Fitting a helical minibinder to a sulfur carrier protein

A surface that mixes exposed hydrocarbon with polar groups poses a chemical problem. A binder gains by covering the greasy side chains, but every charge or backbone group it buries along the way gives up water and needs a new partner. The molybdopterin synthase sulfur carrier subunit from Steinernema presents such a surface, made of strands, loops and a tail ending in two glycines.

The target sequence: MAAERIEVTVLLFGKAKELAGSDQATVTLDSVISYSDLKKTIFESIEGLAPIKSSCMLAVEQNYLTHDDLEIHLRPTSELAVIPPLSGG

The starting design, an 88-residue minibinder: DNLNYITPEIVVRLLRAVEDPIVQEIAQRVLRSSRAMGVLRTVLMSKLEEYRDQGMSDAEVREALRRFIHNNRGEILELVREAEAREQ

Co-folded model of the target and the binder:
């Protein structure tokens, strides 16, 4: 069963915002997706972000995501966030 | 009291334990903004995983998180402010 393709808003903070040149972006995603594929798609779709992929954190609906999240269910109204690491540590 | 996941209650407890006016402003903002709370939880979860990978106990992780909050309170406040502003 193929997952629905949806457009989801990705909020960009700090360095991610600076590199992308915008405070948000729209990314087309499968509505059911693993953390690994989600992160890959976001950082490939938003120009400028690839260099910081490994250092950034992801959240969906204000919940932290990890590699243990193998089946993430998204809707077009879902809000994703890319949060870069803080410089102090 | 399971420190494998940082709940909003744990966030507030950590913030209130740091006696600093900037940290208390962070606390006020995350209490009134779900997005600000979510962003701070994400940052703290990332640090929790880092400290666990270093072999820290629950008590050591709590202390390290409090130190992290204090030492980075300016950047945290700016991040929380940005998250709060976008909630509108």
């Amino acid at each position: 069963m193929a997952a629905e393709r949806i457009e989801v808003t990705v909020l960009l903070f700090g360095k991610a915002k600076e590199l992308a040149g915008s405070d948000q972006a729209t990314v087309t995603l499968d509505s059911v997706i693993s953390y690994s594929d989600l992160k890959k798609t976001i950082f490939e779709s938003i120009e400028g972000l690839a260099p910081i992929k490994s250092s950034c954190m992801l959240a969906v609906e204000q919940n932290y995501l990890t590699h243990d999240d193998l089946e993430i269910h998204l809707r077009p109204t879902s809000e994703l966030a890319v949060i870069p690491p803080l410089s102090g540590g | 009291d399971n420190l494998n996941y940082i709940t909003p209650e744990i966030v507030v407890r950590l913030l209130r334990a740091v006696e600093d006016p900037i940290v208390q402003e962070i606390a006020q903002r995350v209490l009134r903004s779900s997005r600000a709370m979510g962003v701070l939880r994400t940052v703290l979860m990332s640090k929790l995983e880092e400290y666990r990978d270093q072999g820290m106990s629950d008590a050591e992780v709590r202390e390290a998180l409090r130190r992290f909050i204090h030492n980075n309170r300016g950047e945290i406040l700016e991040l929380v402010r940005e998250a709060e502003a976008r909630e509108q």

All structures and effects described here were computed, and none came from a binding experiment.

The starting binder met the target with its third and fourth helices. Helix 3 lay across the target's L11, M57, Y64 and I83, while helix 4 ran from the tail, around L86, to F13 and K17. Each trial made one or more replacements in the binder, working from the best design so far.

In trial 1, the binder bearing V39A+S46T+E49D+E82N was predicted to stick to the target far worse than the starting design. V39 had rested on the target's F13 and I83, S46 on M57, E49 had hydrogen-bonded to Y64, and E82 had formed a salt bridge with K17. The variant had no reliable pose. Lost packing and a lost charge pair were both plausible causes, but the four changes could not be separated.

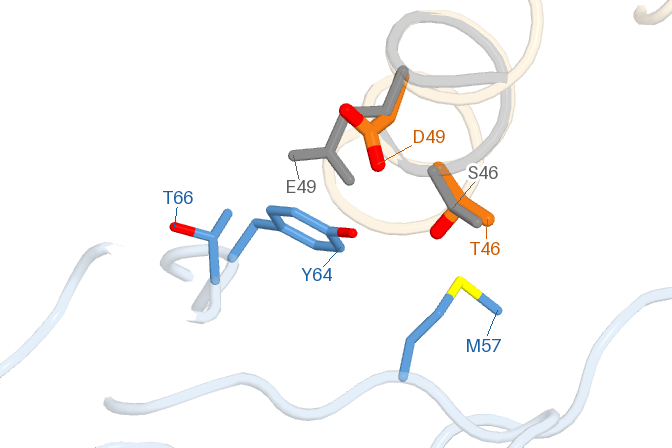
S46T and E49D laid onto the earlier pose near the target's M57, Y64 and T66, with old side chains gray, new ones orange and target residues blue. The close-ups each come from a single predicted structure, whose polar contacts are dashed; the text follows the consensus of the predictions, so the two can differ.

As for G38T+K47R+N72T+E75Q, in trial 2, the binder ended up with about the same predicted binding, and the replacements were not kept. T38 gained packing against the target's Q62, while R47 and T72 lost hydrogen bonds to the tail's backbone. Q75 still hydrogen-bonded to the target's S87, suggesting that a neutral amide could do much of the glutamate's job.

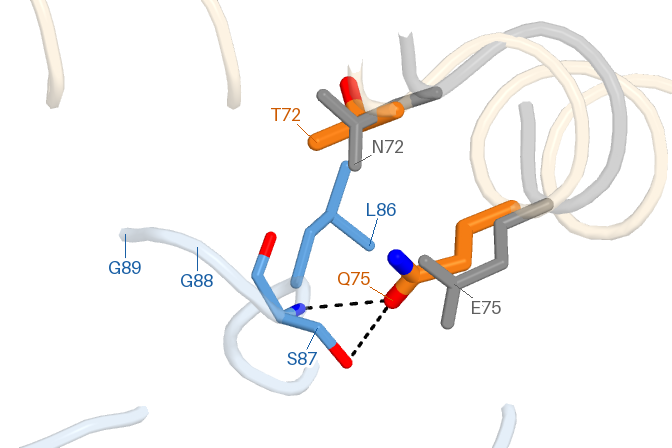
E75Q and N72T beside the target's L86, S87, G88 and G89.

Once S34A+M45L+E49K+A83V was introduced in trial 3, the modelled interaction weakened. The binder's M45 and E49 had both leaned on the target's Y64, its A83 had touched F13, and its S34 had only grazed Q62. Without a trustworthy pose for the variant, there was no telling which change mattered.

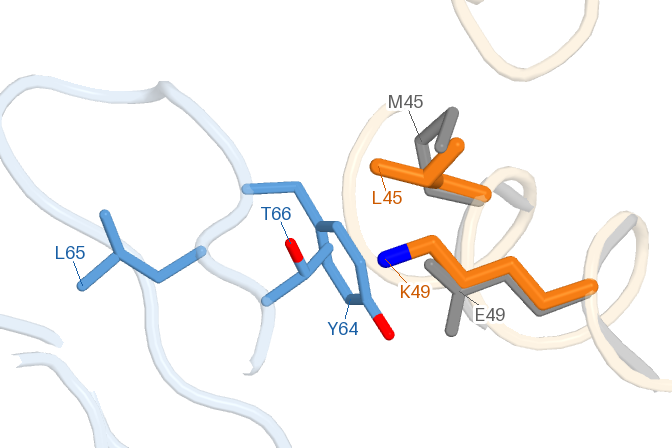
E49K and M45L laid onto the earlier pose near the target's Y64, L65 and T66.

Predicted binding, given T42D+F68L in trial 4, dropped. T42 had sat among the target's M57, Y64 and I83. Aspartate found a hydrogen bond to the Y64 backbone but left the other two, whereas L68 still touched the target's L86 as phenylalanine had. The likelier cost was placing a carboxylate, which is expensive to strip of water, in a hydrophobic patch.

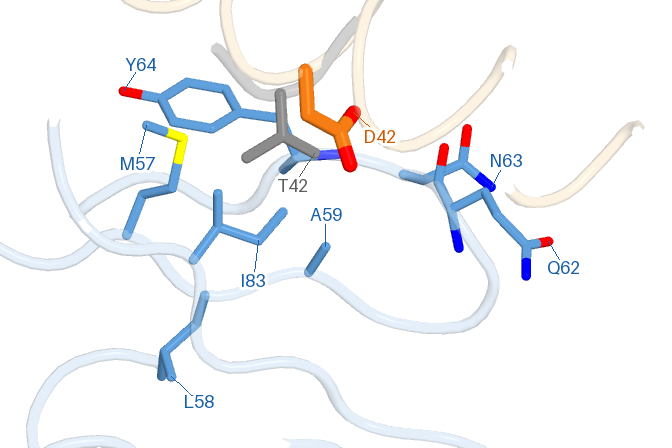
T42D among the target's M57, A59, Y64, I83 and neighboring residues.

The binder bearing V39A+E75H, in trial 5, was expected to stick far worse than the best design so far, and no dependable pose emerged. Alanine offered less carbon to the target's F13 and I83 than valine had. Histidine put a rigid ring where glutamate had hydrogen-bonded to S87 and G88 in the target's tail. Either could have been responsible.

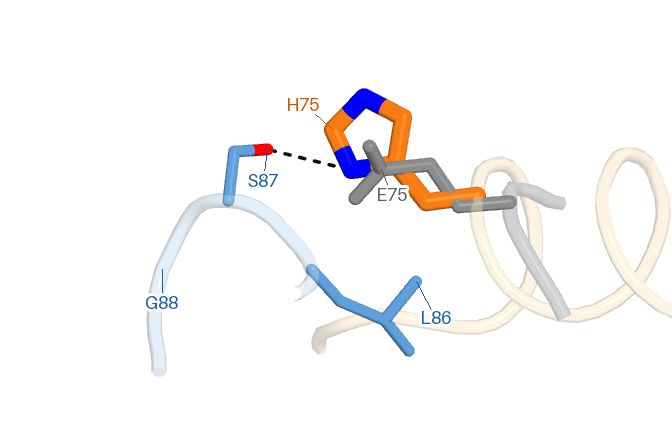
E75H near the target's L86, S87 and G88.

With R35K+L79S in trial 6, the binder ended up binding far worse in the prediction, again without a credible pose. R35 had lain against the target's L11 and paired with its E79, and the binder's L79 had packed on F13. Lysine kept the positive charge, so trading leucine for a small polar serine beside an aromatic ring looked like the more disruptive change.

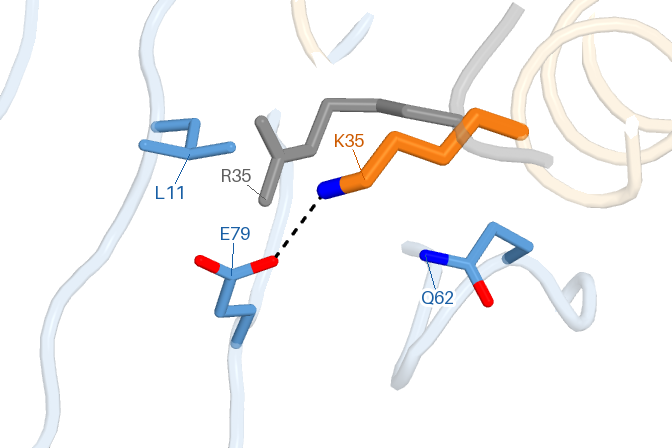
R35K near the target's L11, Q62 and E79.

Once T42V+M45Q+S46A+V61I went in for trial 7, the computed interaction strengthened, and this became the best design so far. Valine resembles threonine with a methyl in place of the hydroxyl, and V42 kept the target's M57, Y64 and I83 while adding A59. A46 touched Y64 as well as M57, Q45 stayed on Y64, and I61 made no lasting contact. Removing two hydroxyls from a greasy patch probably helped, even though the binder's E49 lost its hydrogen bond to Y64, but no replacement was tested alone.

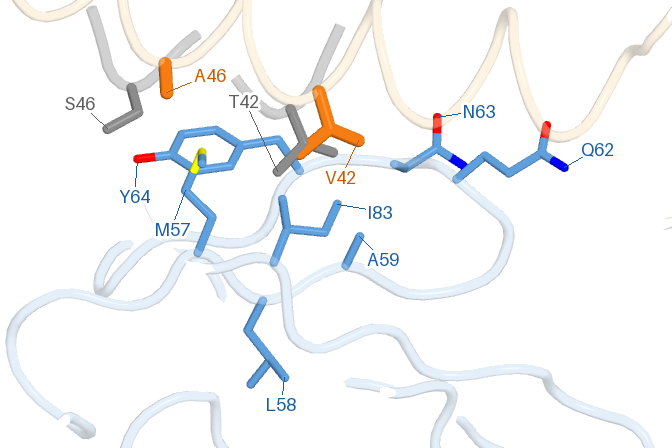
T42V and S46A against the target's M57, A59, Y64, I83 and neighboring residues.

Given E75R+E82R in trial 8, predicted binding fell steeply and the pose became uncertain. E75 had hydrogen-bonded to the backbone of the target's S87. E82 had bonded to the G14 backbone and paired with K17. Arginine cannot accept hydrogen bonds as a carboxylate does, and at position 82 it would probably have faced the like charge of that lysine.

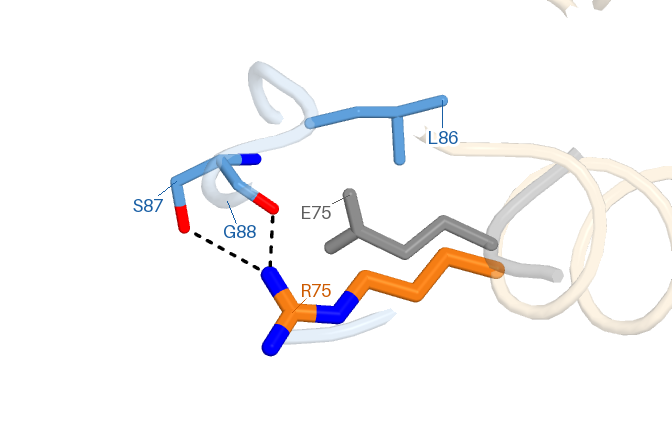
E75R near the target's L86, S87 and G88.

The binder bearing R86M, in trial 9, was predicted to stick better than the best design so far, and took its place. Arginine had hydrogen-bonded to the backbone of the target's L12 and D23, but it had also held a positive charge close to K17. Methionine gave up those bonds, kept the packing on F13 and D23, and reached L11. This single change suggested that relief from repulsion and extra hydrophobic contact together outweighed the lost bonds.

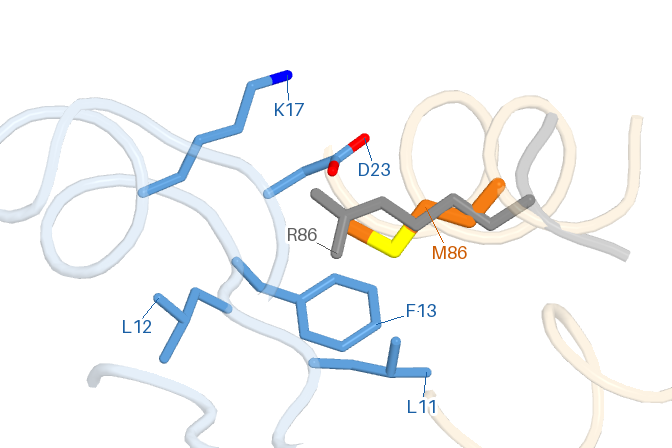
R86M beside the target's L11, L12, F13, K17 and D23.

As for R35K+R41M+L79I+A83L, in trial 10, the binder ended up with far weaker modelled binding and a shifted pose. K35 kept the salt bridge to the target's E79 but left L11, and M41 picked up Y64. I79 stayed on the target's F13 while trading I83 for P84, and L83 also met F13. The binder's V39 lost that ring, and V42 lost M57 and Q62. Added bulk and altered branching around F13 may have pushed the helices out of place.

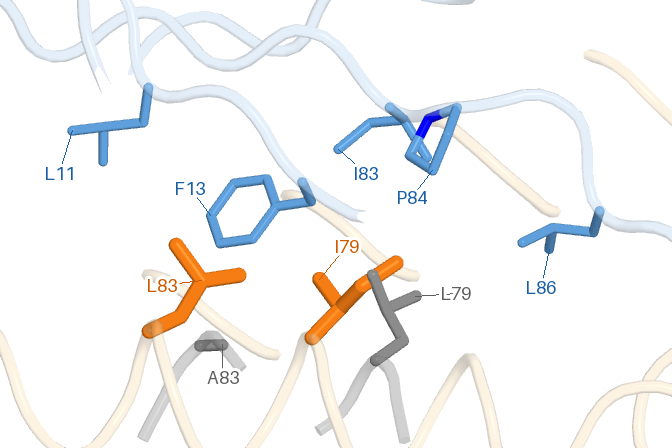
L79I and A83L near the target's L11, F13, I83, P84 and L86.

Once E49V+Q54R was introduced in trial 11, the predicted interaction strengthened, and both replacements were carried forward. The local contacts did little to explain it, since V49 only brushed the target's Y64, where glutamate had packed, and position 54 made no steady contact before or after. Elsewhere, the binder's S34 backbone gained a hydrogen bond to the target's Q62, K47 and F68 engaged G89, and V42 lost M57.

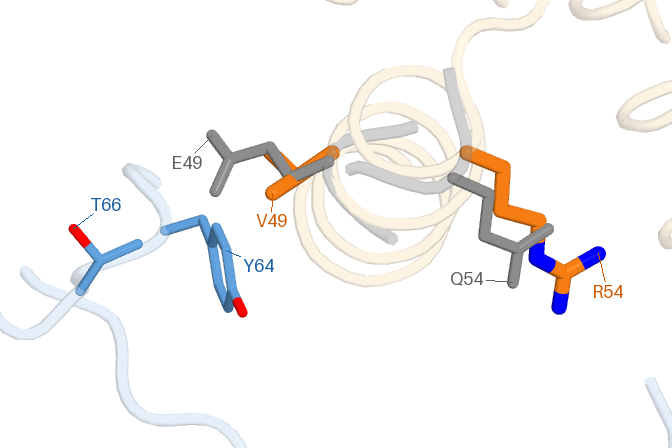
E49V and Q54R, with the target's Y64 and T66.

Computed binding, given R35K+A83G in trial 12, rose, making this the best design so far. K35 preserved both the packing on the target's L11 and the salt bridge to E79. G83 hardly touched F13, while the binder's L79 gained contact with the target's L86. Glycine usually destabilizes a helix, but here it may have let helix 4 settle closer. R35K had also appeared in two much weaker variants, which now pointed suspicion at the replacements that accompanied it.

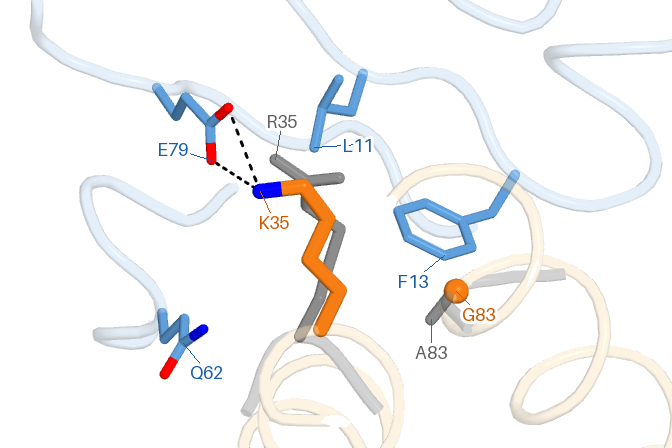
R35K and A83G with the target's L11, F13, Q62 and E79.

In trial 13, the binder bearing V39I+K47E was expected to stick far worse than the best design so far. Isoleucine kept the target's F13 but lost I83, despite being larger than valine. K47 had only skimmed the target's G89, and glutamate made no steady contact. A poor fit at 39 was one possible cause, and an acid near the target's negatively charged chain end was another.

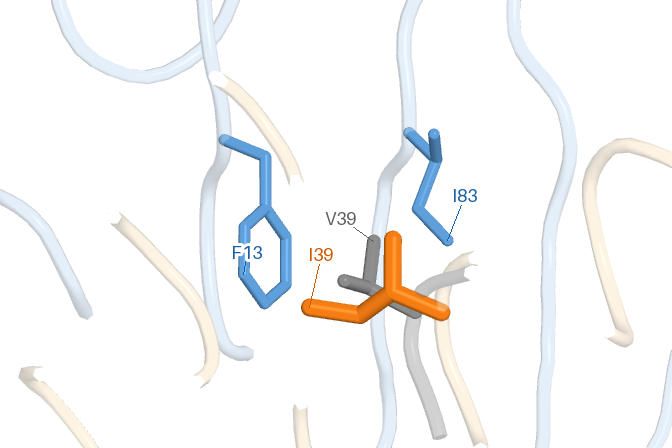
V39I beside the target's F13 and I83.

With A46G+M86Y in trial 14, the binder ended up binding worse in the model. G46 lost the target's M57 and scarcely reached Y64. Y86 kept methionine's packing partners and restored the hydrogen bonds to the target's L12 and D23 backbone, while the binder's K35 came off L11. Those bonds did not rescue the pair, perhaps because losing alanine's methyl cost more or because the ring crowded the site.

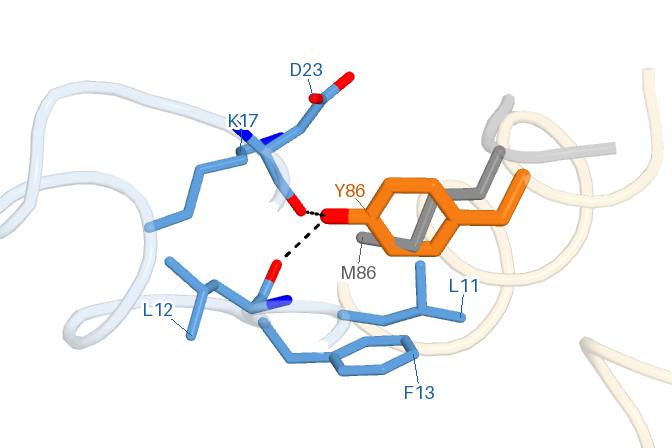
M86Y beside the target's L11, L12, F13, K17 and D23.

Once Y5R+I76E was introduced in trial 15, the predicted interaction persisted essentially unaltered, and neither replacement was kept. The binder's Y5, in a loop, had hydrogen-bonded to the target's N63, and arginine lost that contact. E76 packed on the target's L86 as isoleucine had, presumably through the carbon part of its side chain. Neither original residue appeared essential.

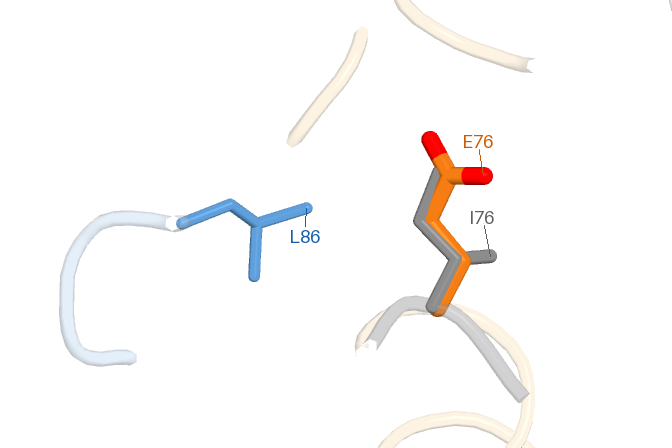
I76E beside the target's L86.

Modelled binding, given S34N in trial 16, stayed about level, so serine remained. Both residues hydrogen-bonded to the target's Q62 through their own backbone, which probably explained why the side chain made little difference.

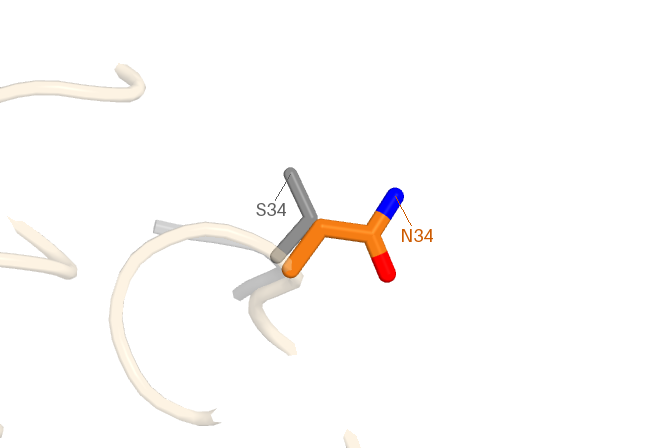
S34N, with no target residue close enough to be drawn.

The binder bearing E82H+M86P, in trial 17, was predicted to stick far worse than the best design so far and had no convincing pose. E82 had paired with the target's K17 and bonded to G14, and M86 had covered L11, F13 and D23. Histidine removed the negative charge, while proline removed a long side chain and could have distorted the end of helix 4.

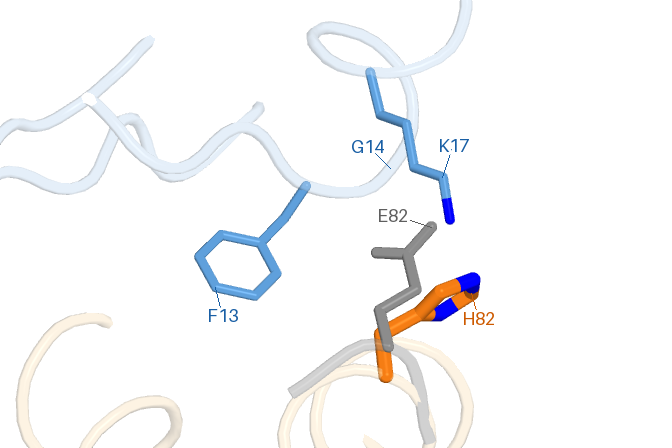
E82H near the target's F13, G14 and K17.

As for V39T+V43W, in trial 18, the binder ended up with far poorer predicted binding, and its placement was unreliable. Threonine put a hydroxyl where V39 had packed on the target's F13 and I83. V43 had only lightly touched the target's M57, I83 and L86, but that need not have meant there was room for tryptophan.

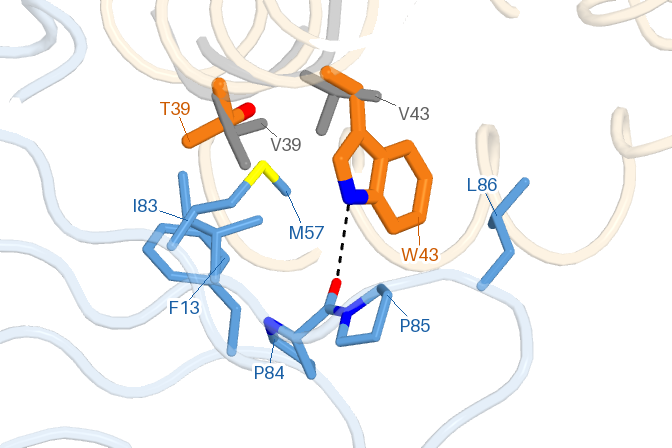
V43W and V39T near the target's F13, M57, I83, P84, P85 and L86.

The best design overall was the one from trial 12, carrying R35K+T42V+M45Q+S46A+E49V+Q54R+V61I+A83G+R86M. It was predicted to bind far better than the starting design, with a confidently modelled interface.

The final sequence: DNLNYITPEIVVRLLRAVEDPIVQEIAQRVLRSSKAMGVLRVVLQAKLVEYRDRGMSDAEIREALRRFIHNNRGEILELVREGEAMEQ

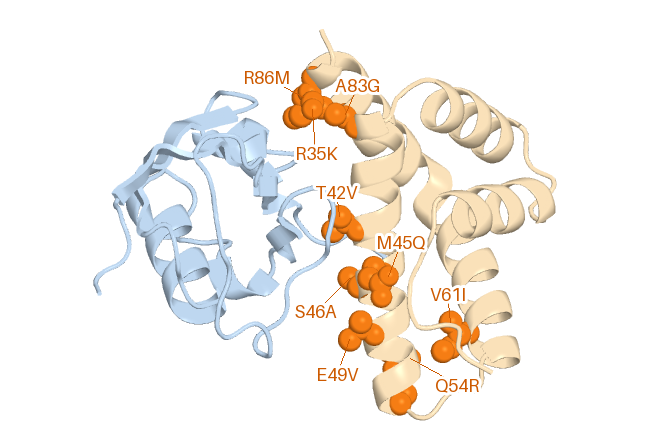
The final complex, with the target pale blue, the binder pale orange and the side chains that differ from the start as orange spheres.

The predictions favored compact hydrophobic side chains at the center of this site. The binder's V39 and L79 covered the target's F13 and I83, V42 met A59, Y64 and I83, and A46 met M57 and Y64. Methionine at binder position 86 extended that cover to L11 without a positive charge near K17, and it was the only improvement traced to a single replacement. Around the edge, the predictions favored matched polar partners: a positive residue at 35 for the target's E79, glutamate at 82 for K17 and G14, and glutamate or glutamine at 75 for S87. Binder positions 5, 34 and 76 tolerated the changes tried.

The predictions argued against an acid at binder position 42, bulk at 43 or 83, histidine or arginine at 75, and proline at 86. Every variant that replaced V39, L79 or E82 also fared far worse. These warnings all came from combined replacements, so they remain inferences, but together they pointed toward a snug nonpolar center with complementary charges at its rim.